Designing a minibinder for Protein yippee-like

The target is Protein yippee-like, from Mesangiospermae.

Target sequence: MGRLFVITLDGKFYSCKFCNTHLALFDDIMSKSFHCRYGRAYLFDNVINITSAEKEDRMMITGMHTVSDIFCVGCGSIVGWKYEAAHEKSQKYKEGKFILERFKVLGPEEGNNPGDEGPAAASDADDA

Starting binder: GSAKFYEKLAKELAEIGKEAGDNINIFISLRSKASEEEAARKLREGMKDIVKRLAALQKKGLPDAEINRAIAAVEDKYDVRLTVEIQ

Predicted starting complex, target first:
Amino acid sequence: MGRLFVITLDGKFYSCKFCNTHLALFDDIMSKSFHCRYGRAYLFDNVINITSAEKEDRMMITGMHTVSDIFCVGCGSIVGWKYEAAHEKSQKYKEGKFILERFKVLGPEEGNNPGDEGPAAASDADDA
Amino acid sequence: GSAKFYEKLAKELAEIGKEAGDNINIFISLRSKASEEEAARKLREGMKDIVKRLAALQKKGLPDAEINRAIAAVEDKYDVRLTVEIQ
């Protein structure tokens, strides 16, 4: 593997379960309401330190979407996907947004709090 | 043509998916490449199966663990990829 340039996040964050590369801020969560085979998936406004696979069109009850799987740059593990295009107007809010599978990442409850524990939110129930 | 084929399939999948409930969005795709006919069969039958399972789980309040297991079962059975959003 060549030289890697990774960004370190400041605040509550999610990191790759396998190599601890920082992936996303807690505050960038848009929804925790997605479900996959291994648990919940969270929709994020922004995810960093990832690479993308080729775009693929996917059939959905709300229309066709184009998505790309995303991989941690630190270890190559697949961590979720990015919505590249939503072909239905009602689904356009997801364009440019990312899914991280909760099973693939560690969050604030696992210690990803660089010394700043928000009030009552330390437990954050962000996995609930 | 192919575009009309997929447009018709998308409408059919949308109608099937409505049976899961207004609060449930289902996203289904192929896990591997397939012919148009094989893709349509997998997507249609996978969608019917997951809708049936989710409709049954509505009576139990849609517990996370059972949703995850239903997704896994349908993914394995039809070689598809599923994500379910519950609003």

All structures here are computed, and each change in binding reflects a model's judgement of the variant's interface, not a measurement.

Q: In step 1, do the swaps L13->P and E75->Q leave the starting binder's predicted binding intact?

A: No, they impair it greatly, and the model cannot place the variant reliably. Binder L13, in helix 1, rested against target M59, while E75, in helix 3, formed a salt bridge with target R37. Proline tends to break helices and glutamine has no charge, so either could be responsible. The starting binder remains the parent, the best design so far.

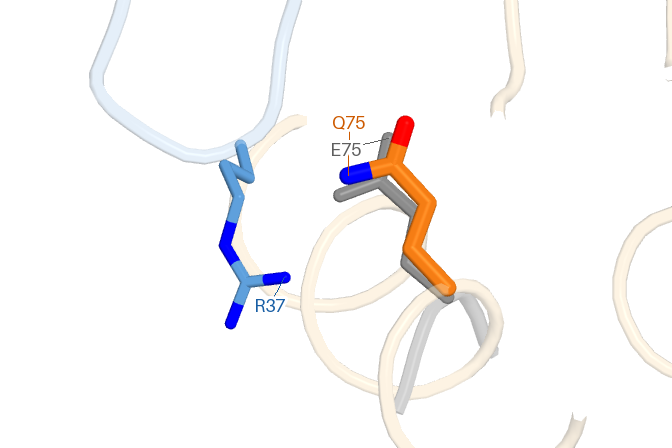
E75->Q near target R37, overlaid on the parent's pose, with the old side chain gray, the new one orange and the target blue. Only one of the repeated predictions is pictured each time, with dashes for its possible hydrogen bonds; the discussion ignores those that don't recur across predictions.

Q: Step 2, true or false: the S29->Q, D64->Q variant is predicted to outperform the parent.

A: False, it would fall far behind, with no dependable binding position. Binder S29, in strand 1, lay against target R58, and D64, in helix 3, paired with target R40. Crowding at the first site or the lost charge at the second may explain this.

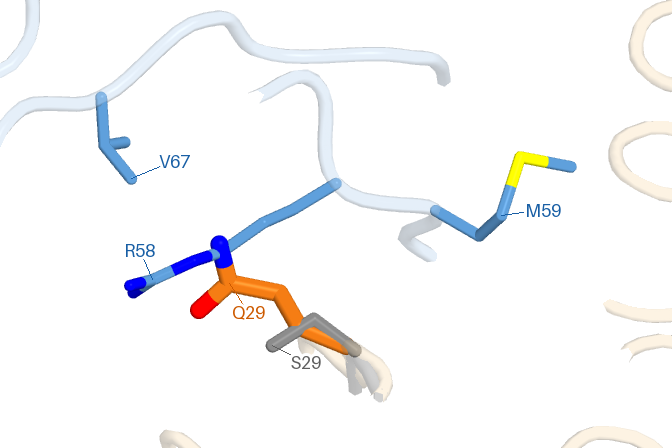
S29->Q overlaid on the parent's pose, with target R58, M59 and V67.

Q: Which way does predicted affinity move in step 3, with A72->I and R81->E?

A: Sharply downward, and the docking becomes uncertain. Binder A72, in helix 3, sat against target R37, where isoleucine may be too bulky. Binder R81, in strand 2, lay near the like charge of target R58 but bridged to target D69. Glutamate could ease the first pairing, yet would repel D69.

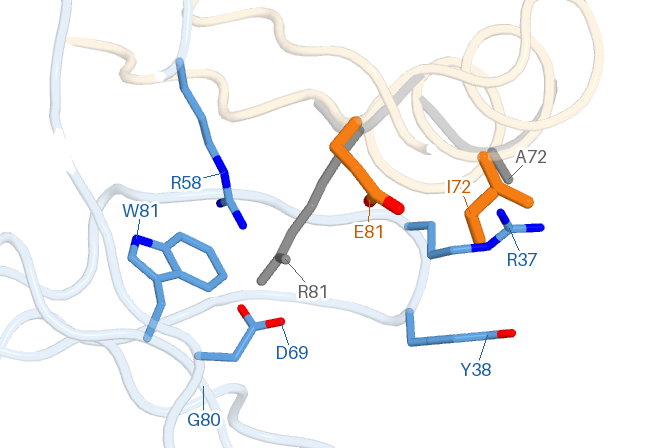
A72->I and R81->E overlaid on the parent's pose, with target R37, R58, D69 and W81.

Q: For step 4, predict how F27->V and A72->Q shift affinity.

A: Downward; affinity likely drops a long way, and no trustworthy complex emerges. Binder F27, in strand 1, covered target F34 and M60, which the shorter valine may struggle to reach. Glutamine also adds bulk beside target R37.

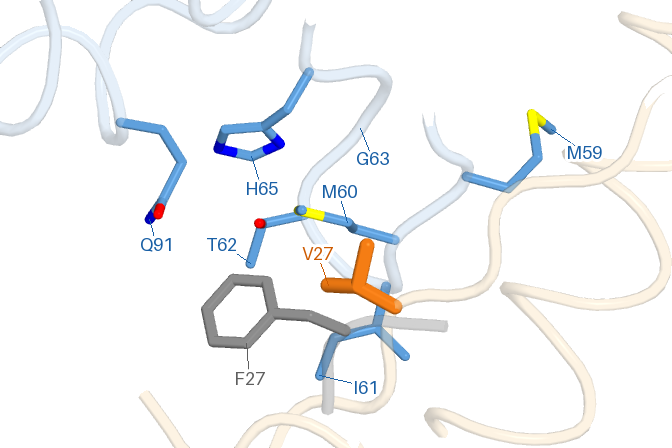
F27->V overlaid on the parent's pose, with target M59, M60 and I61.

Q: In step 5, do F27->E and D76->E leave predicted binding intact?

A: Yes, and they improve it. Binder E27 gives up target F34 but keeps M60, contacts and hydrogen-bonds to Y83, and forms a salt bridge with K94. In helix 3, E76 preserves the aspartate's bridge to target R37. Binder E85 also gains a hydrogen bond to target Y93. The new polar contacts plausibly explain the gain, though neither swap is tested alone. Both carry forward into the new parent.

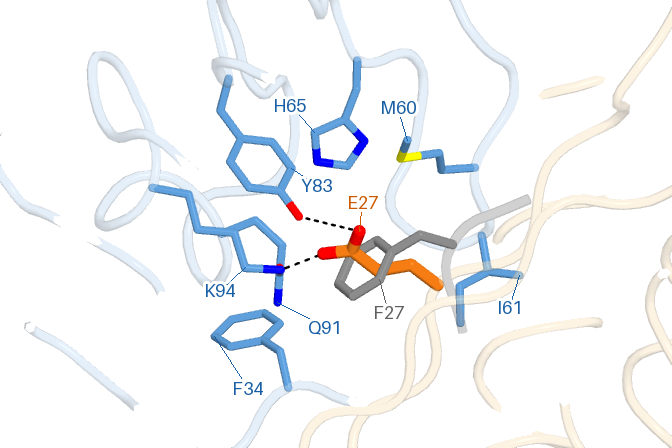
F27->E with target F34, M60, Y83 and K94.

Q: Step 6, true or false: the L30->R, I86->H variant is expected to beat this parent.

A: False, it would do much worse, and its placement is unreliable. Binder L30, in strand 1, only grazed target M59. I86, in strand 2, lay against target H35 while its backbone bonded to target S33. Replacing hydrophobic side chains with polar ones may unsettle these strands.

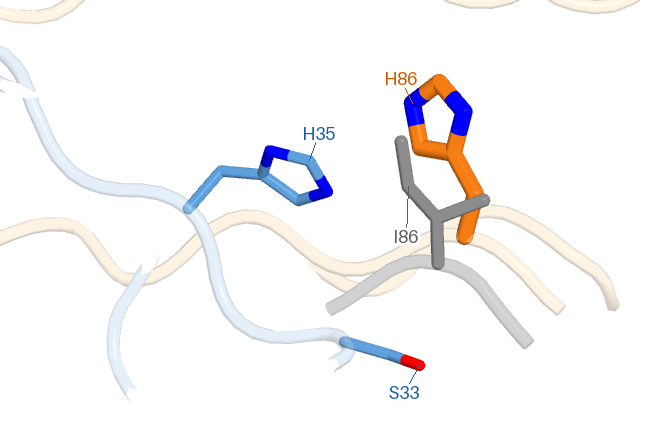
I86->H overlaid on the parent's pose, with target S33 and H35.

Q: Where does computed affinity go in step 7, with A10->L and E27->I?

A: Far downward. In helix 1, binder A10 brushed target I61 and G63, whereas leucine sits against M59 and G63. Binder I27 touches target F34 and M60 but loses Y83 and K94, and the bond from binder E85 to target Y93 disappears. Added hydrophobic contact apparently does not make up for the lost polar links.

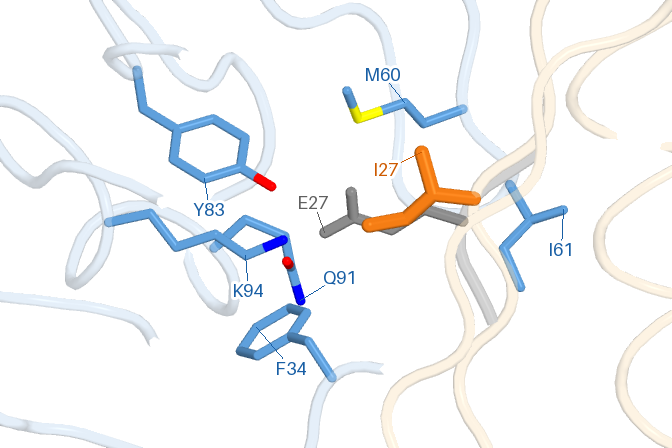
E27->I with target F34, M60, Y83 and K94.

Q: For step 8, predict the effect of I67->M and E85->D on affinity.

A: Affinity likely drops steeply, and the model finds no convincing fit. Binder I67, in helix 3, leaned on target H35. E85, in strand 2, touched target S33 and F34 and bonded to Y93. Aspartate may be too short for that bond, and methionine may fit H35 less well.

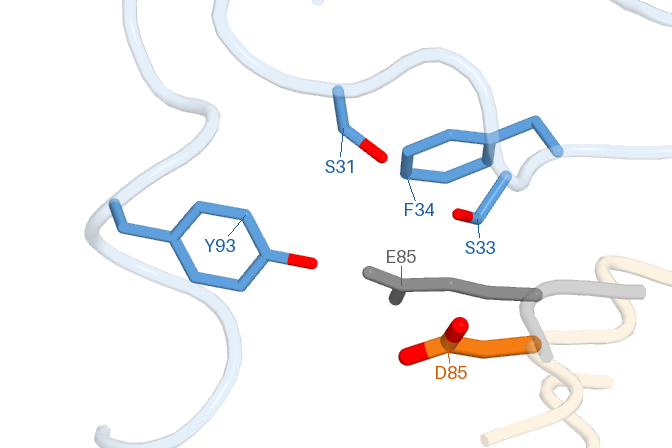
E85->D overlaid on the parent's pose, with target S33, F34 and Y93.

Q: In step 9, does modelled binding survive I26->V and I86->Q?

A: No, it suffers badly, leaving the arrangement in doubt. Binder I26, in strand 1, had only marginal contact with target I61. Glutamine at 86, like histidine earlier, removes a hydrophobic partner of target H35, which hints that isoleucine matters there.

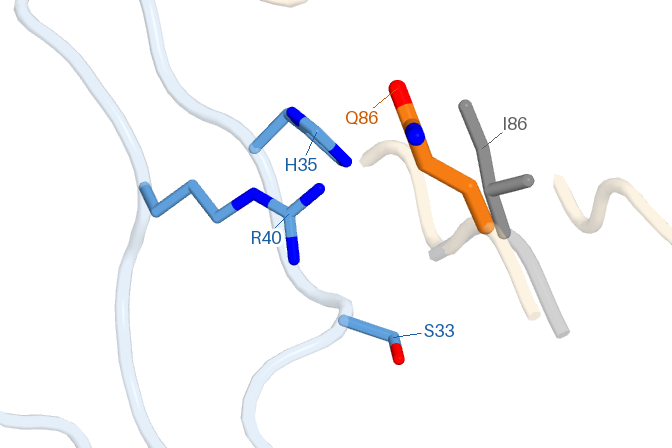
I86->Q overlaid on the parent's pose, with target S33, H35 and R40.

Q: Step 10, true or false: the I67->N, T83->F variant is predicted to bind better than the parent.

A: False, it would trail by a wide margin, without a credible docked position. Asparagine replaces the hydrophobic isoleucine beside target H35. Binder T83, in strand 2, met target F34, where a large ring may not fit.

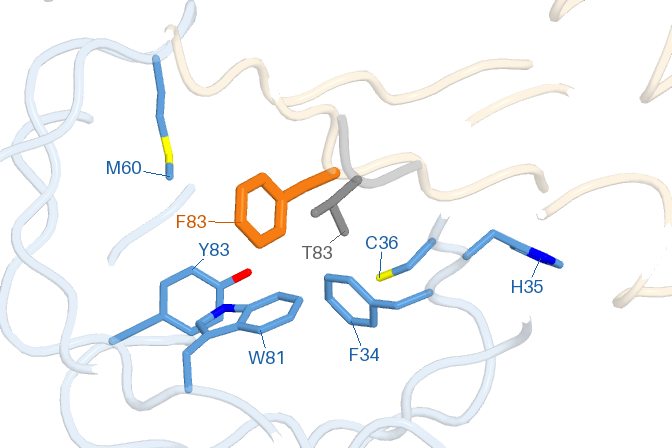
T83->F overlaid on the parent's pose, with target F34, H35 and W81.

Q: Which way does expected affinity move in step 11, with L30->I and E75->A?

A: Strongly downward, and the model is unsure where the binder sits. The slight contact of binder L30 with target M59 explains little. Alanine at 75, like glutamine before it, cannot form the salt bridge to target R37, a plausible shared cause.

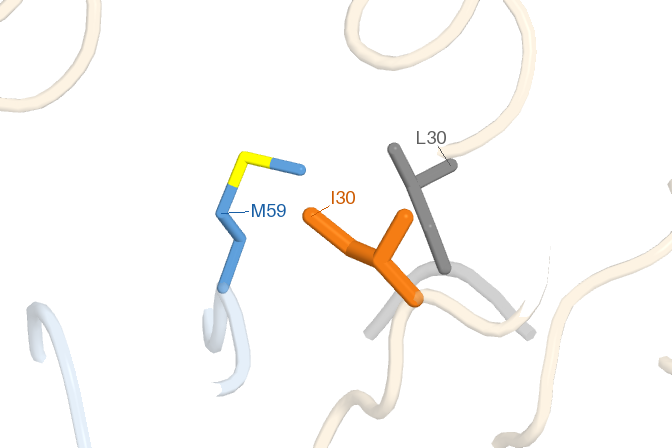
L30->I overlaid on the parent's pose, with target M59.

Q: For step 12, predict how N68->Y and T83->M shift affinity.

A: Downward; affinity likely falls greatly. Binder N68, in helix 3, hydrogen-bonded to the backbone of target C36. Tyrosine loses that bond, keeps contact with G39 and adds H35. Binder M83 reaches beyond target F34 to C36, W81 and I99. Binder D64 and V84 gain hydrogen bonds to target H35, but E85 loses its bond to target Y93. More contacts need not mean a better fit.

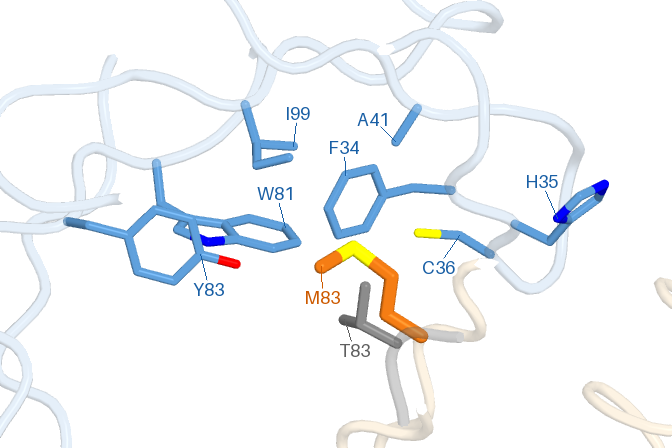
T83->M with target F34, C36, W81 and I99.

Q: In step 13, do I26->G and I67->S preserve predicted binding?

A: No, they impair it. Binder G26 makes a backbone hydrogen bond with target I61, but S67 has no lasting contact with the target, giving up H35. The link from binder E85 to target Y93 also goes. These losses seem to outweigh the new bond.

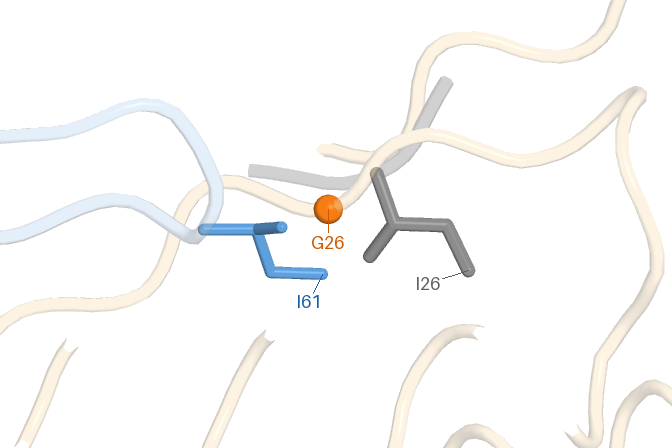
I26->G with target I61.

Q: Step 14, true or false: the E27->R, A72->K variant is expected to outperform the parent.

A: False, it would underperform severely, with no reliable bound arrangement. Arginine replaces the acid that paired with target K94, and lysine replaces the alanine against target R37. Both put positive charge near positive charge, so repulsion is a reasonable guess.

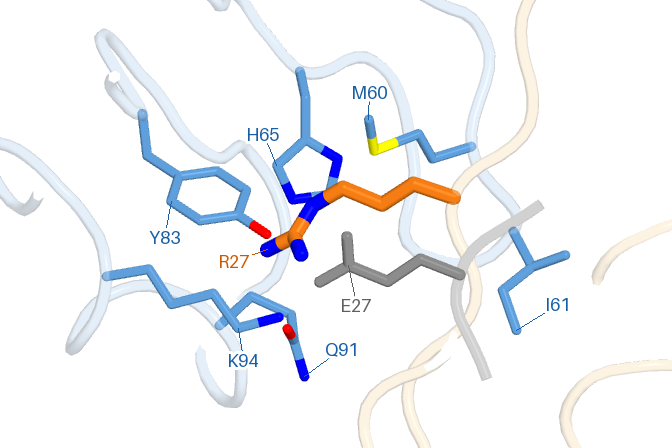
E27->R overlaid on the parent's pose, with target M60, Y83 and K94.

Q: Where does predicted affinity go in step 15, with E27->A and R81->K?

A: A long way down. Binder A27 keeps only target M60, losing Y83 and K94. K81 retains target W81 but leaves R58, shedding both a contact and a like-charge pairing. The loss at 27 is the same as with isoleucine, though lysine may contribute.

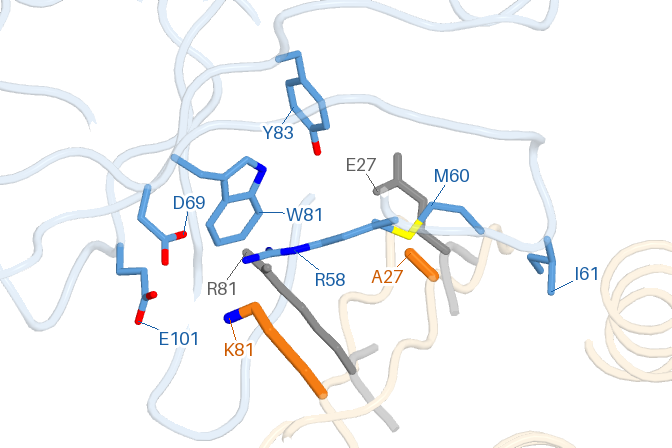
E27->A and R81->K with target R58, M60, W81 and Y83.

Q: For step 16, predict how L9->I and V84->I shift affinity.

A: Upward; affinity likely rises. Binder position 9, in helix 1, has no persistent target contact in either parent or variant. Position 84, in strand 2, keeps its backbone hydrogen bond with target H35. The swapped residues' contacts do not explain the gain, but binder E85 adds a salt bridge to target K94, perhaps through a subtle repacking. Both swaps are kept.

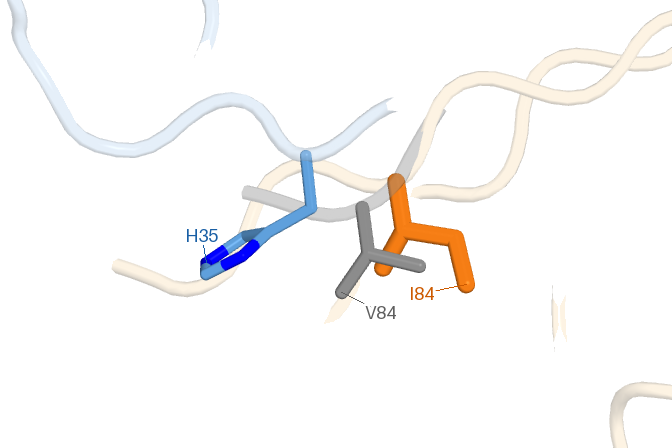
V84->I with target H35.

This design, carrying L9->I, F27->E, D76->E and V84->I, is the best overall. It is predicted to bind far better than the start, with a confidently modelled interface.

Final binder: GSAKFYEKIAKELAEIGKEAGDNINIEISLRSKASEEEAARKLREGMKDIVKRLAALQKKGLPDAEINRAIAAVEEKYDVRLTIEIQ

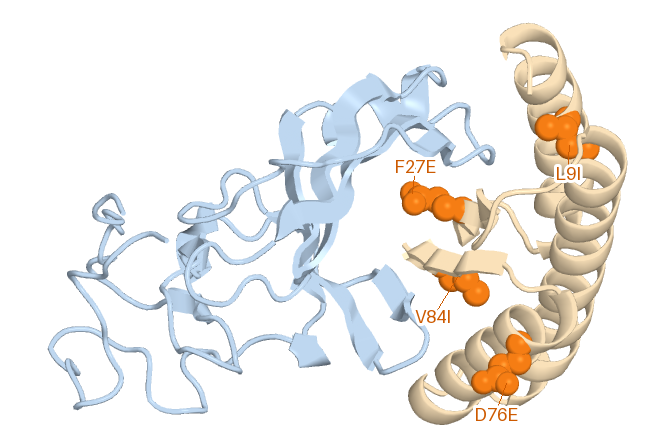
The final complex, with the target pale blue, the binder pale orange and the side chains changed from the start as orange spheres.

What does this target want? The predictions favor a binder with acids facing its basic residues: E27 and E85 at target K94, also bonding to Y83 and Y93 respectively, E75 and E76 at R37, and D64 at R40. They favor a strand whose backbone pairs with target H35 and S33 through binder positions 84 and 86, and hydrophobic isoleucines at 67, 71 and 86 against H35. The best design also keeps small side chains at A72 and T83, with binder Y6 against target M59 and R81 bridging to target D69.

The predictions discourage removing those acids, placing positive charge near target R37 or K94, enlarging binder positions 72 or 83, and making 67 or 86 polar. Because every swap comes paired with another, these preferences are inferences, best supported where several variants agree.